# Side-chain replacements in a nanobody against a nuclear transport factor 2 family protein

The target is a nuclear transport factor 2 family protein from Acetobacteraceae.

Target sequence: MDFAARKQLDPARRLQMLEDAEEIRWMKAYYAQVCDDKFTKDHVARPQEEIDAAVRPMVERVFAEDAVWGGSPNGEPPIQGREAIFQRLRISTWTFAMHYYVNPVIEVDGDRAHARWMLWEPCTAVDTNTAMWMSAVSEDDYIRTPAGWRLKNYVVHYKFLTPFDRPWTHR

Starting nanobody, numbered sequentially along the chain: QVQLVETGGGLVQPGGSLRLSCTASGFKFSINPMTWYRQAPGKQRELVAVIYNDGSYTNYTDSVRGRFTISRDNTKNMVYLQMNSLKPEDTAVYYCNVMNSLSWGQGTQVTVSS

Computed backbone of the complex, before any changes:
Amino acid sequence: MDFAARKQLDPARRLQMLEDAEEIRWMKAYYAQVCDDKFTKDHVARPQEEIDAAVRPMVERVFAEDAVWGGSPNGEPPIQGREAIFQRLRISTWTFAMHYYVNPVIEVDGDRAHARWMLWEPCTAVDTNTAMWMSAVSEDDYIRTPAGWRLKNYVVHYKFLTPFDRPWTHR
Amino acid sequence: QVQLVETGGGLVQPGGSLRLSCTASGFKFSINPMTWYRQAPGKQRELVAVIYNDGSYTNYTDSVRGRFTISRDNTKNMVYLQMNSLKPEDTAVYYCNVMNSLSWGQGTQVTVSS
């Protein structure tokens, strides 16, 4: 629905659409913050108990019980179920990462929503001297529950993932 | 730097078994997920199996689920792939890797033919 058409809706429906989009933006930011906070500013992983204490509440708040997480750049099959997602996300497969989800297009249709995010992510590979960078598109499906919105399907489509000194033009 | 040495490949008849081994160095092995990949001639490299750092989680591509088993020994910096009920379509060069690394070993050839 374009913005001109949105202005013709009654005020309560317009407010609900704004609140829905704001909650979805917040959920994505929360996911990114918890993932990024696994590491100190010195690119050292935090103790596992601190990671678990942050990741478990985020997974429970952000993901549906039967959610699918397809965020691995390595061809790993999608991971289904909230507990399996927790077990995956508590593992640090980088030694540093920052998730910049930008330019969202969020489309709410009743109790379902879809969001397309652009991802920019500087990260450090297992070799702590190897700076990496990636560009990707995240395609997300959401469902409204009595307890709020939940991410139902998270899929990342990579544009590139390369070392900083061998960028996407030096394949 | 990350170094990976795969061994245990060979020629085997359909229905046979092989056990692949991978020695890994140049990173903190015990805290990193390990993967097996394979690449058949003319095809893209595909993930076969993954095992997380403590061994508590494994996952497999559908074509090998129930036939292949990934395991690890963190005291020896080794990861293994037990391959049972081998089929001709399992023929490929097999590579281990640490997840998200861009370094690759030479791989080990597995050939399944009658």

Every structure and every effect on binding described here is computed rather than measured.

## Design 1: I31N and Y57F

With I31N and Y57F in the binder, contact with the target should strengthen relative to the starting design. In CDR2, Y57 only grazes target I79, whereas F57 rests against target I79 and Q87. Nearby, binder N59 gains packing with target E76 and a hydrogen bond to the backbone of target P77.

Losing the hydroxyl may let the ring settle beside the nonpolar isoleucine. Position 31, in CDR1, makes no lasting contact in either form, though its contribution cannot be separated out. Both replacements carry forward.

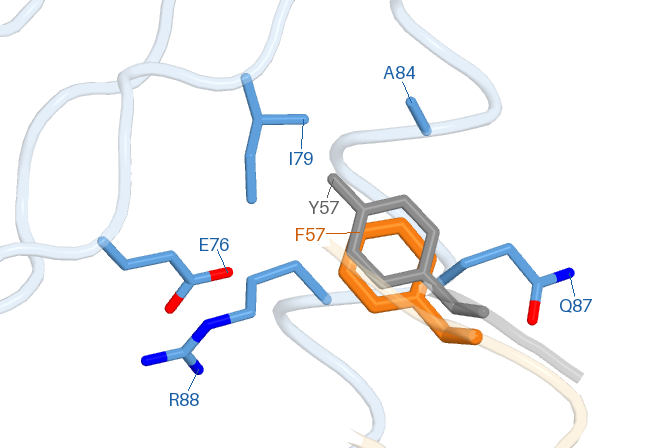
Y57F near target I79 and Q87, with the old side chain gray, the new one orange and target residues blue. Each close-up shows one of several predicted models, with close polar atoms joined by dashes; the discussion ignores those that don't recur across predictions.

## Design 2: S30N and Y52F

Binding under S30N and Y52F is predicted to be impaired. Binder position 30 has no stable contact before or after. In CDR2, F52 still lies against target R88 and I91 but lacks the tyrosine's hydrogen bonds to target E76 and R88. This hydroxyl has polar partners, which probably makes it costly to remove. Neither replacement is kept.

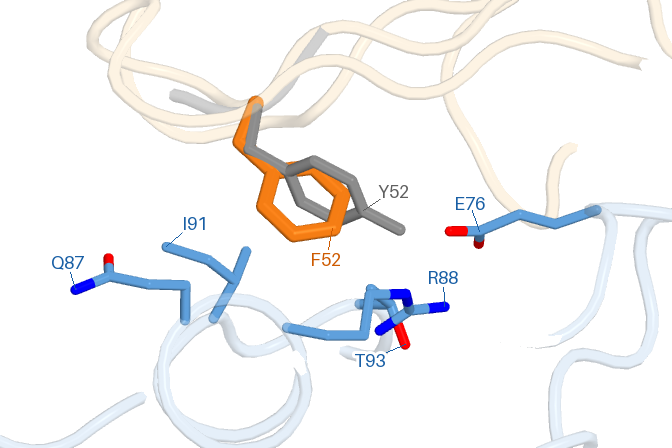
Y52F near target E76, R88 and I91.

## Design 3: Y52V and L102Q

The prediction for Y52V with L102Q is reduced binding. The short V52 reaches only target I91, giving up E76 and R88. In CDR3, Q102 retains a backbone hydrogen bond to target D127 and contact with M132 but loses target P163. A new salt bridge between binder D54 and target R90 apparently cannot compensate, and the pair is dropped.

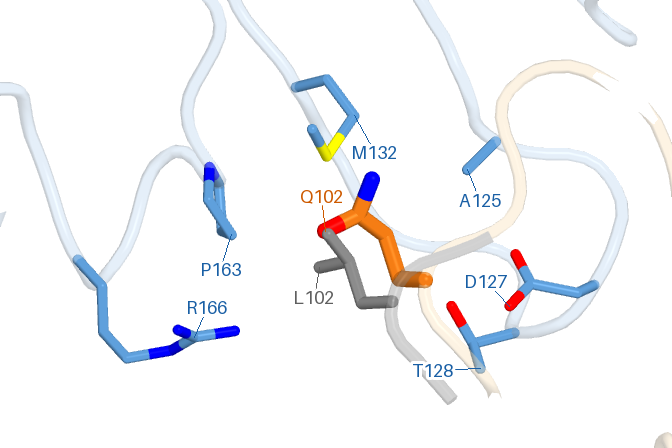
L102Q near target D127, M132 and P163.

## Design 4: N59I

With N59I, the binder likely ranks below the best design so far. Binder N59 hydrogen-bonds to target E76 and the P77 backbone. Isoleucine touches these residues and target I79, but its side chain cannot form hydrogen bonds, and binder F57 loses its own contact with I79. The site seems to prefer a polar amide, so N59 stays.

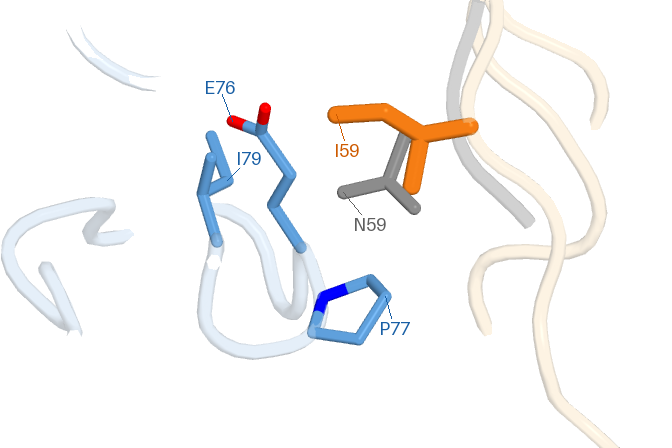
N59I near target E76, P77 and I79.

## Design 5: Y52F and M99E

The computed change in binding for Y52F and M99E is a large decrease. No reliable pose emerges, so only the old contacts offer clues. The Y52 hydroxyl is gone again, and a charge replaces the CDR3 methionine that lies against target N74 and T93. Burying that charge could add a penalty. Both are discarded.

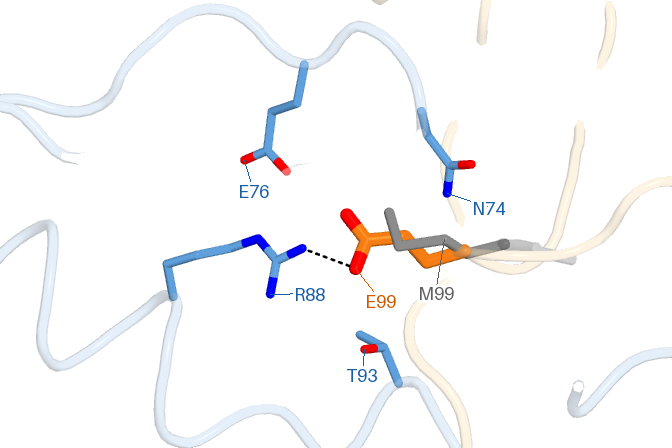
M99E near target N74 and T93.

## Design 6: F57L and N59R

When F57L and N59R are applied, contact with the target should weaken sharply, and neither is retained. The binder cannot be placed with confidence. Leucine may cover target I79 and Q87 less well than a ring, while arginine may be too long to reproduce the asparagine's bonds to target E76 and P77.

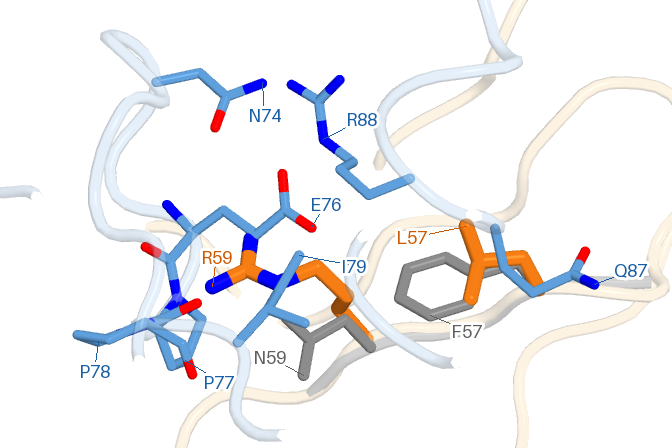
N59R and F57L laid onto the earlier design's pose, near target E76, P77, I79 and Q87.

## Design 7: N32A

Predicted binding under N32A is improved. In CDR1, N32 leans on target V126, which alanine only brushes, and binder N100 loses its hydrogen bond to the backbone of target T93. These contacts do not explain the gain. A32 joins the best design so far.

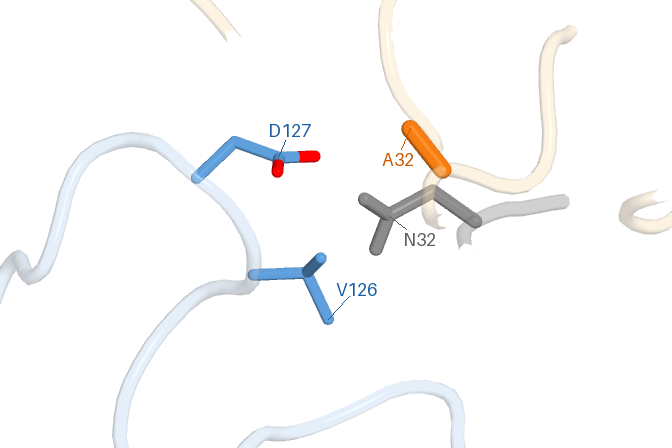
N32A near target V126 and D127.

## Design 8: V50G

V50G is predicted to reduce binding greatly. V50, in CDR2, sits against target E76, and with glycine the pose becomes uncertain. Removing the side chain may both leave a gap and loosen the strand leading to binder Y52. Valine stays.

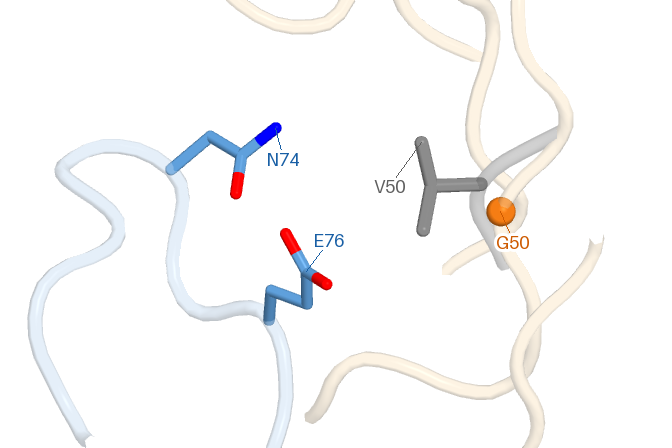
V50G near target N74 and E76.

## Design 9: N100Y

With N100Y, the binder likely ranks alongside the best design so far. In CDR3, N100 contacts target W94, and tyrosine extends to target P73 and L161 as well. The wider contact brings no clear benefit, perhaps because the hydroxyl suits these nonpolar neighbors poorly. The replacement is not adopted.

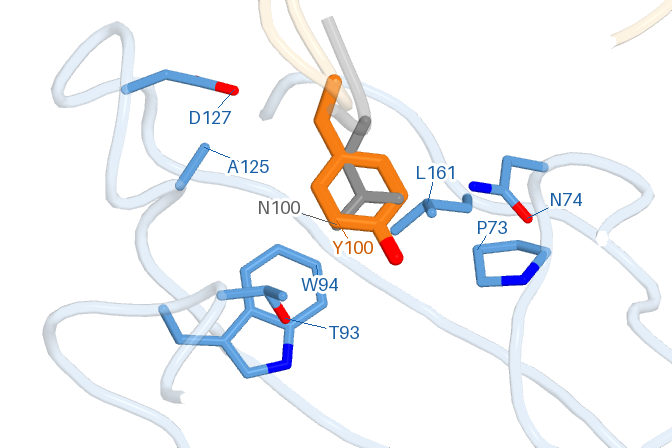
N100Y near target P73, W94 and L161.

## Design 10: V98I and N100F

For V98I and N100F, the expected change in binding is an increase. F100 nestles among target W94, A125, D127, M132 and L161, and I98 presses on target D127, which valine hardly reaches. The backbones of binder M99 and F100 now hydrogen-bond to that aspartate.

A plain aromatic ring plausibly suits this largely hydrophobic patch, although either replacement could drive the gain. Both carry forward.

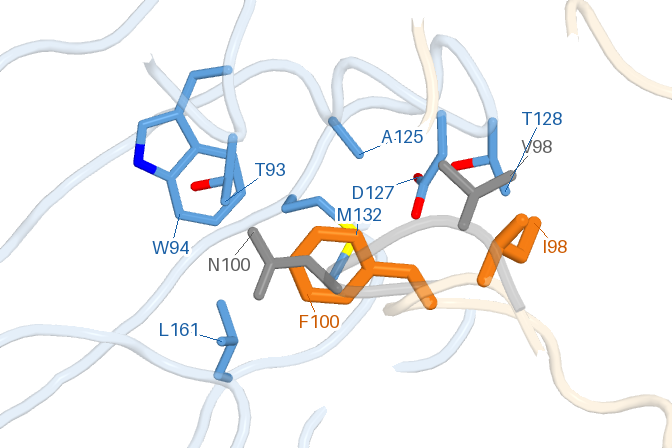
N100F and V98I near target W94, D127, M132 and L161.

## Design 11: F57Y and F100W

With F57Y and F100W, contact with the target should weaken severely, and no dependable pose is found. The hydroxyl returns to a ring that now fits against target I79, Q87, R88 and I91, while tryptophan may be too bulky beside target W94. Either could disturb the fit, and both phenylalanines remain.

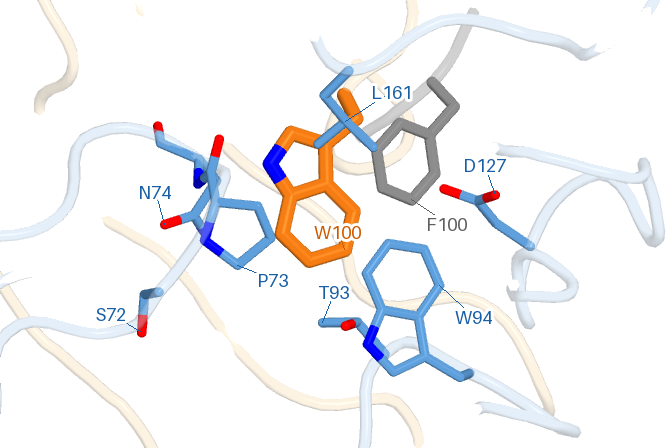
F100W laid onto the earlier design's pose, near target W94, D127 and L161.

## Design 12: Y52E

Modelled binding under Y52E is badly impaired, with the binder's placement unresolved. At this stage Y52 hydrogen-bonds to target N74, E76 and R88 and also touches I91. Glutamate might seem a good partner for the arginine, but it sacrifices the ring and may repel target E76. Tyrosine stays.

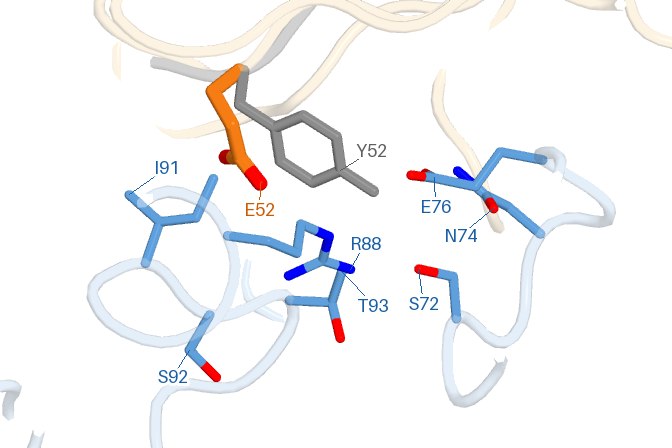
Y52E laid onto the earlier design's pose, near target E76, R88 and I91.

## Design 13: M99L and L102E

The prediction for M99L with L102E is enhanced binding. L99 preserves the methionine's packing with target N74 and T93 and its backbone bond to target D127. Where L102 merely rests against target R166, E102 forms a salt bridge. That charge pairing is the more visible explanation, though it is not tested alone. Both replacements carry forward.

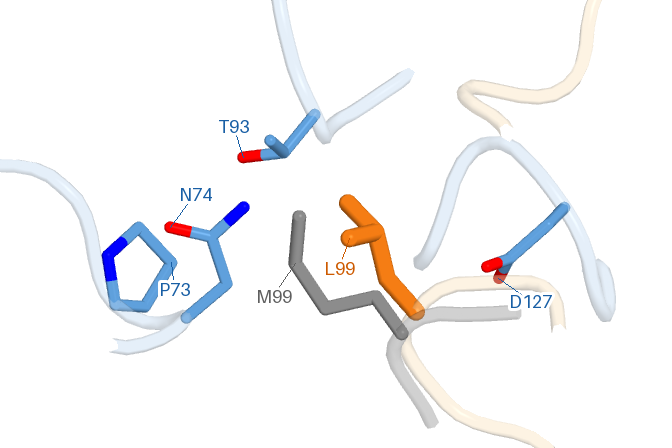
M99L near target N74, T93 and D127.

## Design 14: S101H

With S101H, the binder likely falls below the best design so far. This CDR3 serine skims target T128, and histidine skims target D127 instead. Binder Y37 and F100 gain contacts around target N74, but binder L47 loses that residue, and L99 loses target T93 and its backbone bond to D127. The larger side chain may shift the loop, and S101 is kept.

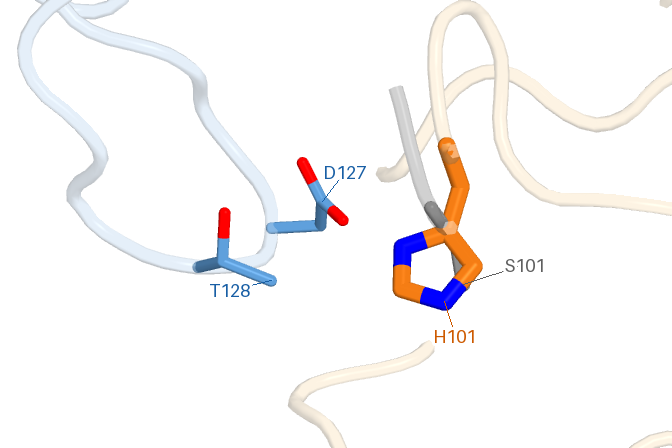
S101H near target D127 and T128.

## Design 15: Y52F and F100N

For Y52F and F100N, the computed change in binding is a steep decrease. F52 lacks the hydrogen bonds to target E76 and R88, while N100 holds on to target W94 alone. The CDR3 backbone bonds to target D127 vanish too. Weakening CDR2 and CDR3 together probably accounts for the size of the loss, and the pair is dropped.

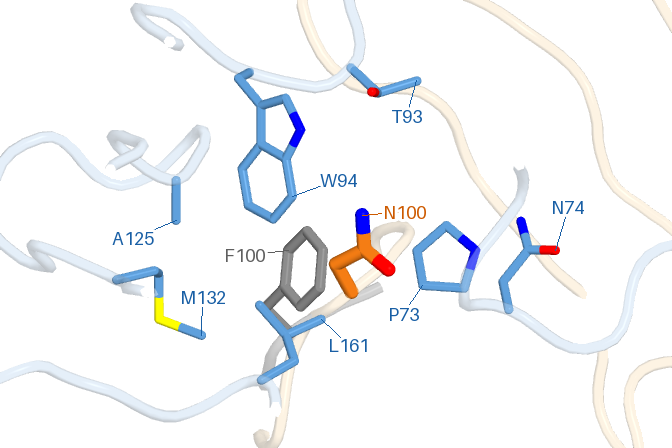
F100N near target W94, A125 and M132.

## Design 16: Y52E and E102Q

When Y52E and E102Q are applied, contact with the target should weaken greatly. The pose is too uncertain to read, but glutamine cannot keep the salt bridge to target R166. Since Y52E alone is very damaging in design 12, the result says little about Q102. Neither is kept.

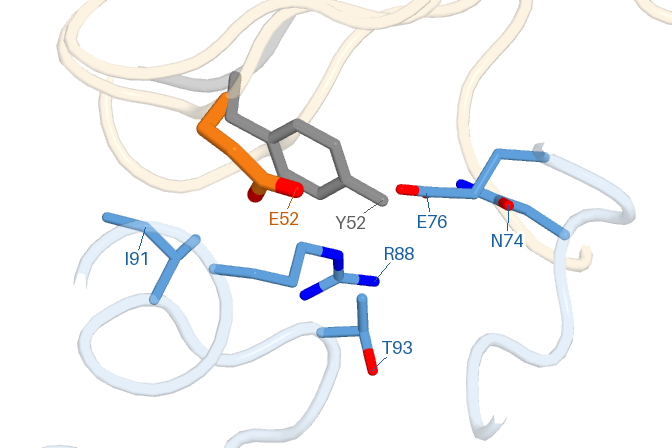
Y52E near target N74, E76 and R88.

## Design 17: F27L and P33L

Binding under F27L and P33L is expected to be impaired. In CDR1, L27 loses a faint contact with target D127, and L33 trades the proline's packing on target V126 for glancing contacts with N74, T93 and D127. Binder F100 gains target L161 but loses its backbone bond to D127. Proline's rigidity may help position the loops, and both original residues stay.

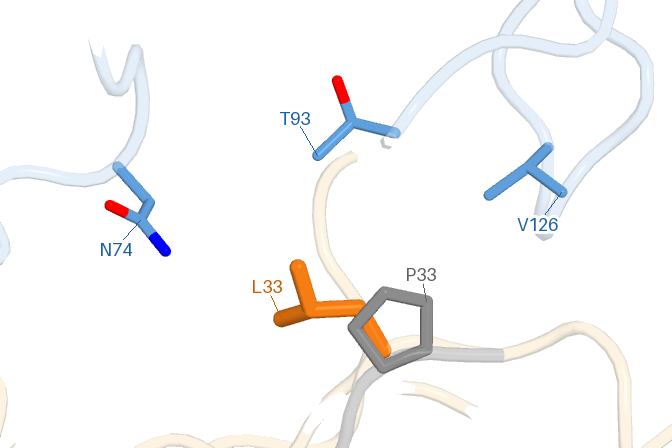
P33L near target N74, T93 and V126.

## Design 18: N59W and L99I

N59W with L99I is predicted to reduce binding drastically, leaving no trustworthy pose. Tryptophan puts a bulky ring where a small amide bonds to target E76 and P77. Isoleucine branches closer to the backbone than leucine and might disturb the bond to target D127. Their effects cannot be separated, and both are discarded.

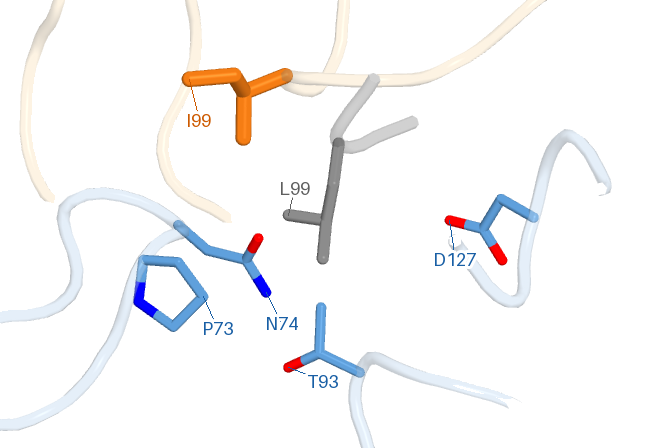
L99I near target N74, T93 and D127.

## The final design and what the target wants

Design 13 is the best overall and is predicted to bind far better than the start. It carries I31N, N32A, Y57F, V98I, M99L, N100F and L102E.

Final sequence: QVQLVETGGGLVQPGGSLRLSCTASGFKFSNAPMTWYRQAPGKQRELVAVIYNDGSFTNYTDSVRGRFTISRDNTKNMVYLQMNSLKPEDTAVYYCNILFSESWGQGTQVTVSS

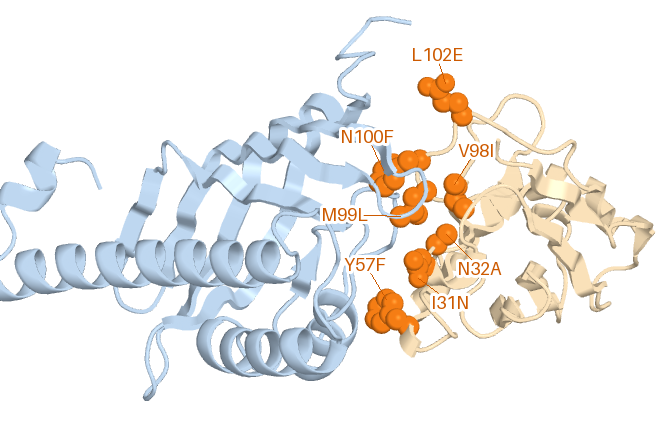
The final complex, with the target pale blue, the binder pale orange and side chains that differ from the start as orange spheres.

In the binder's CDR2, the predictions favor polar groups where the target offers hydrogen-bond partners: tyrosine at 52 for target E76 and R88, and asparagine at 59 for target E76 and the P77 backbone. Valine at 50 supplies packing, as does phenylalanine at 57 against target I79, Q87, R88 and I91.

In CDR3, they favor aliphatic residues at 98 and 99, phenylalanine at 100 against target W94, A125 and M132, and glutamate at 102 opposite target R166, with the loop's backbone bonded to target D127. These replacements arrive in pairs, so their individual shares remain uncertain. Small residues at binder positions 32 and 101 and proline at 33 complete the preferred design.

The predictions argue against replacing binder Y52, removing the side chain at 50, exchanging the amide at 59 for a hydrophobic or bulky group, and putting histidine at 101. Extra packing alone is not reliably favored, especially when it comes at the cost of hydrogen bonds to target E76 or D127.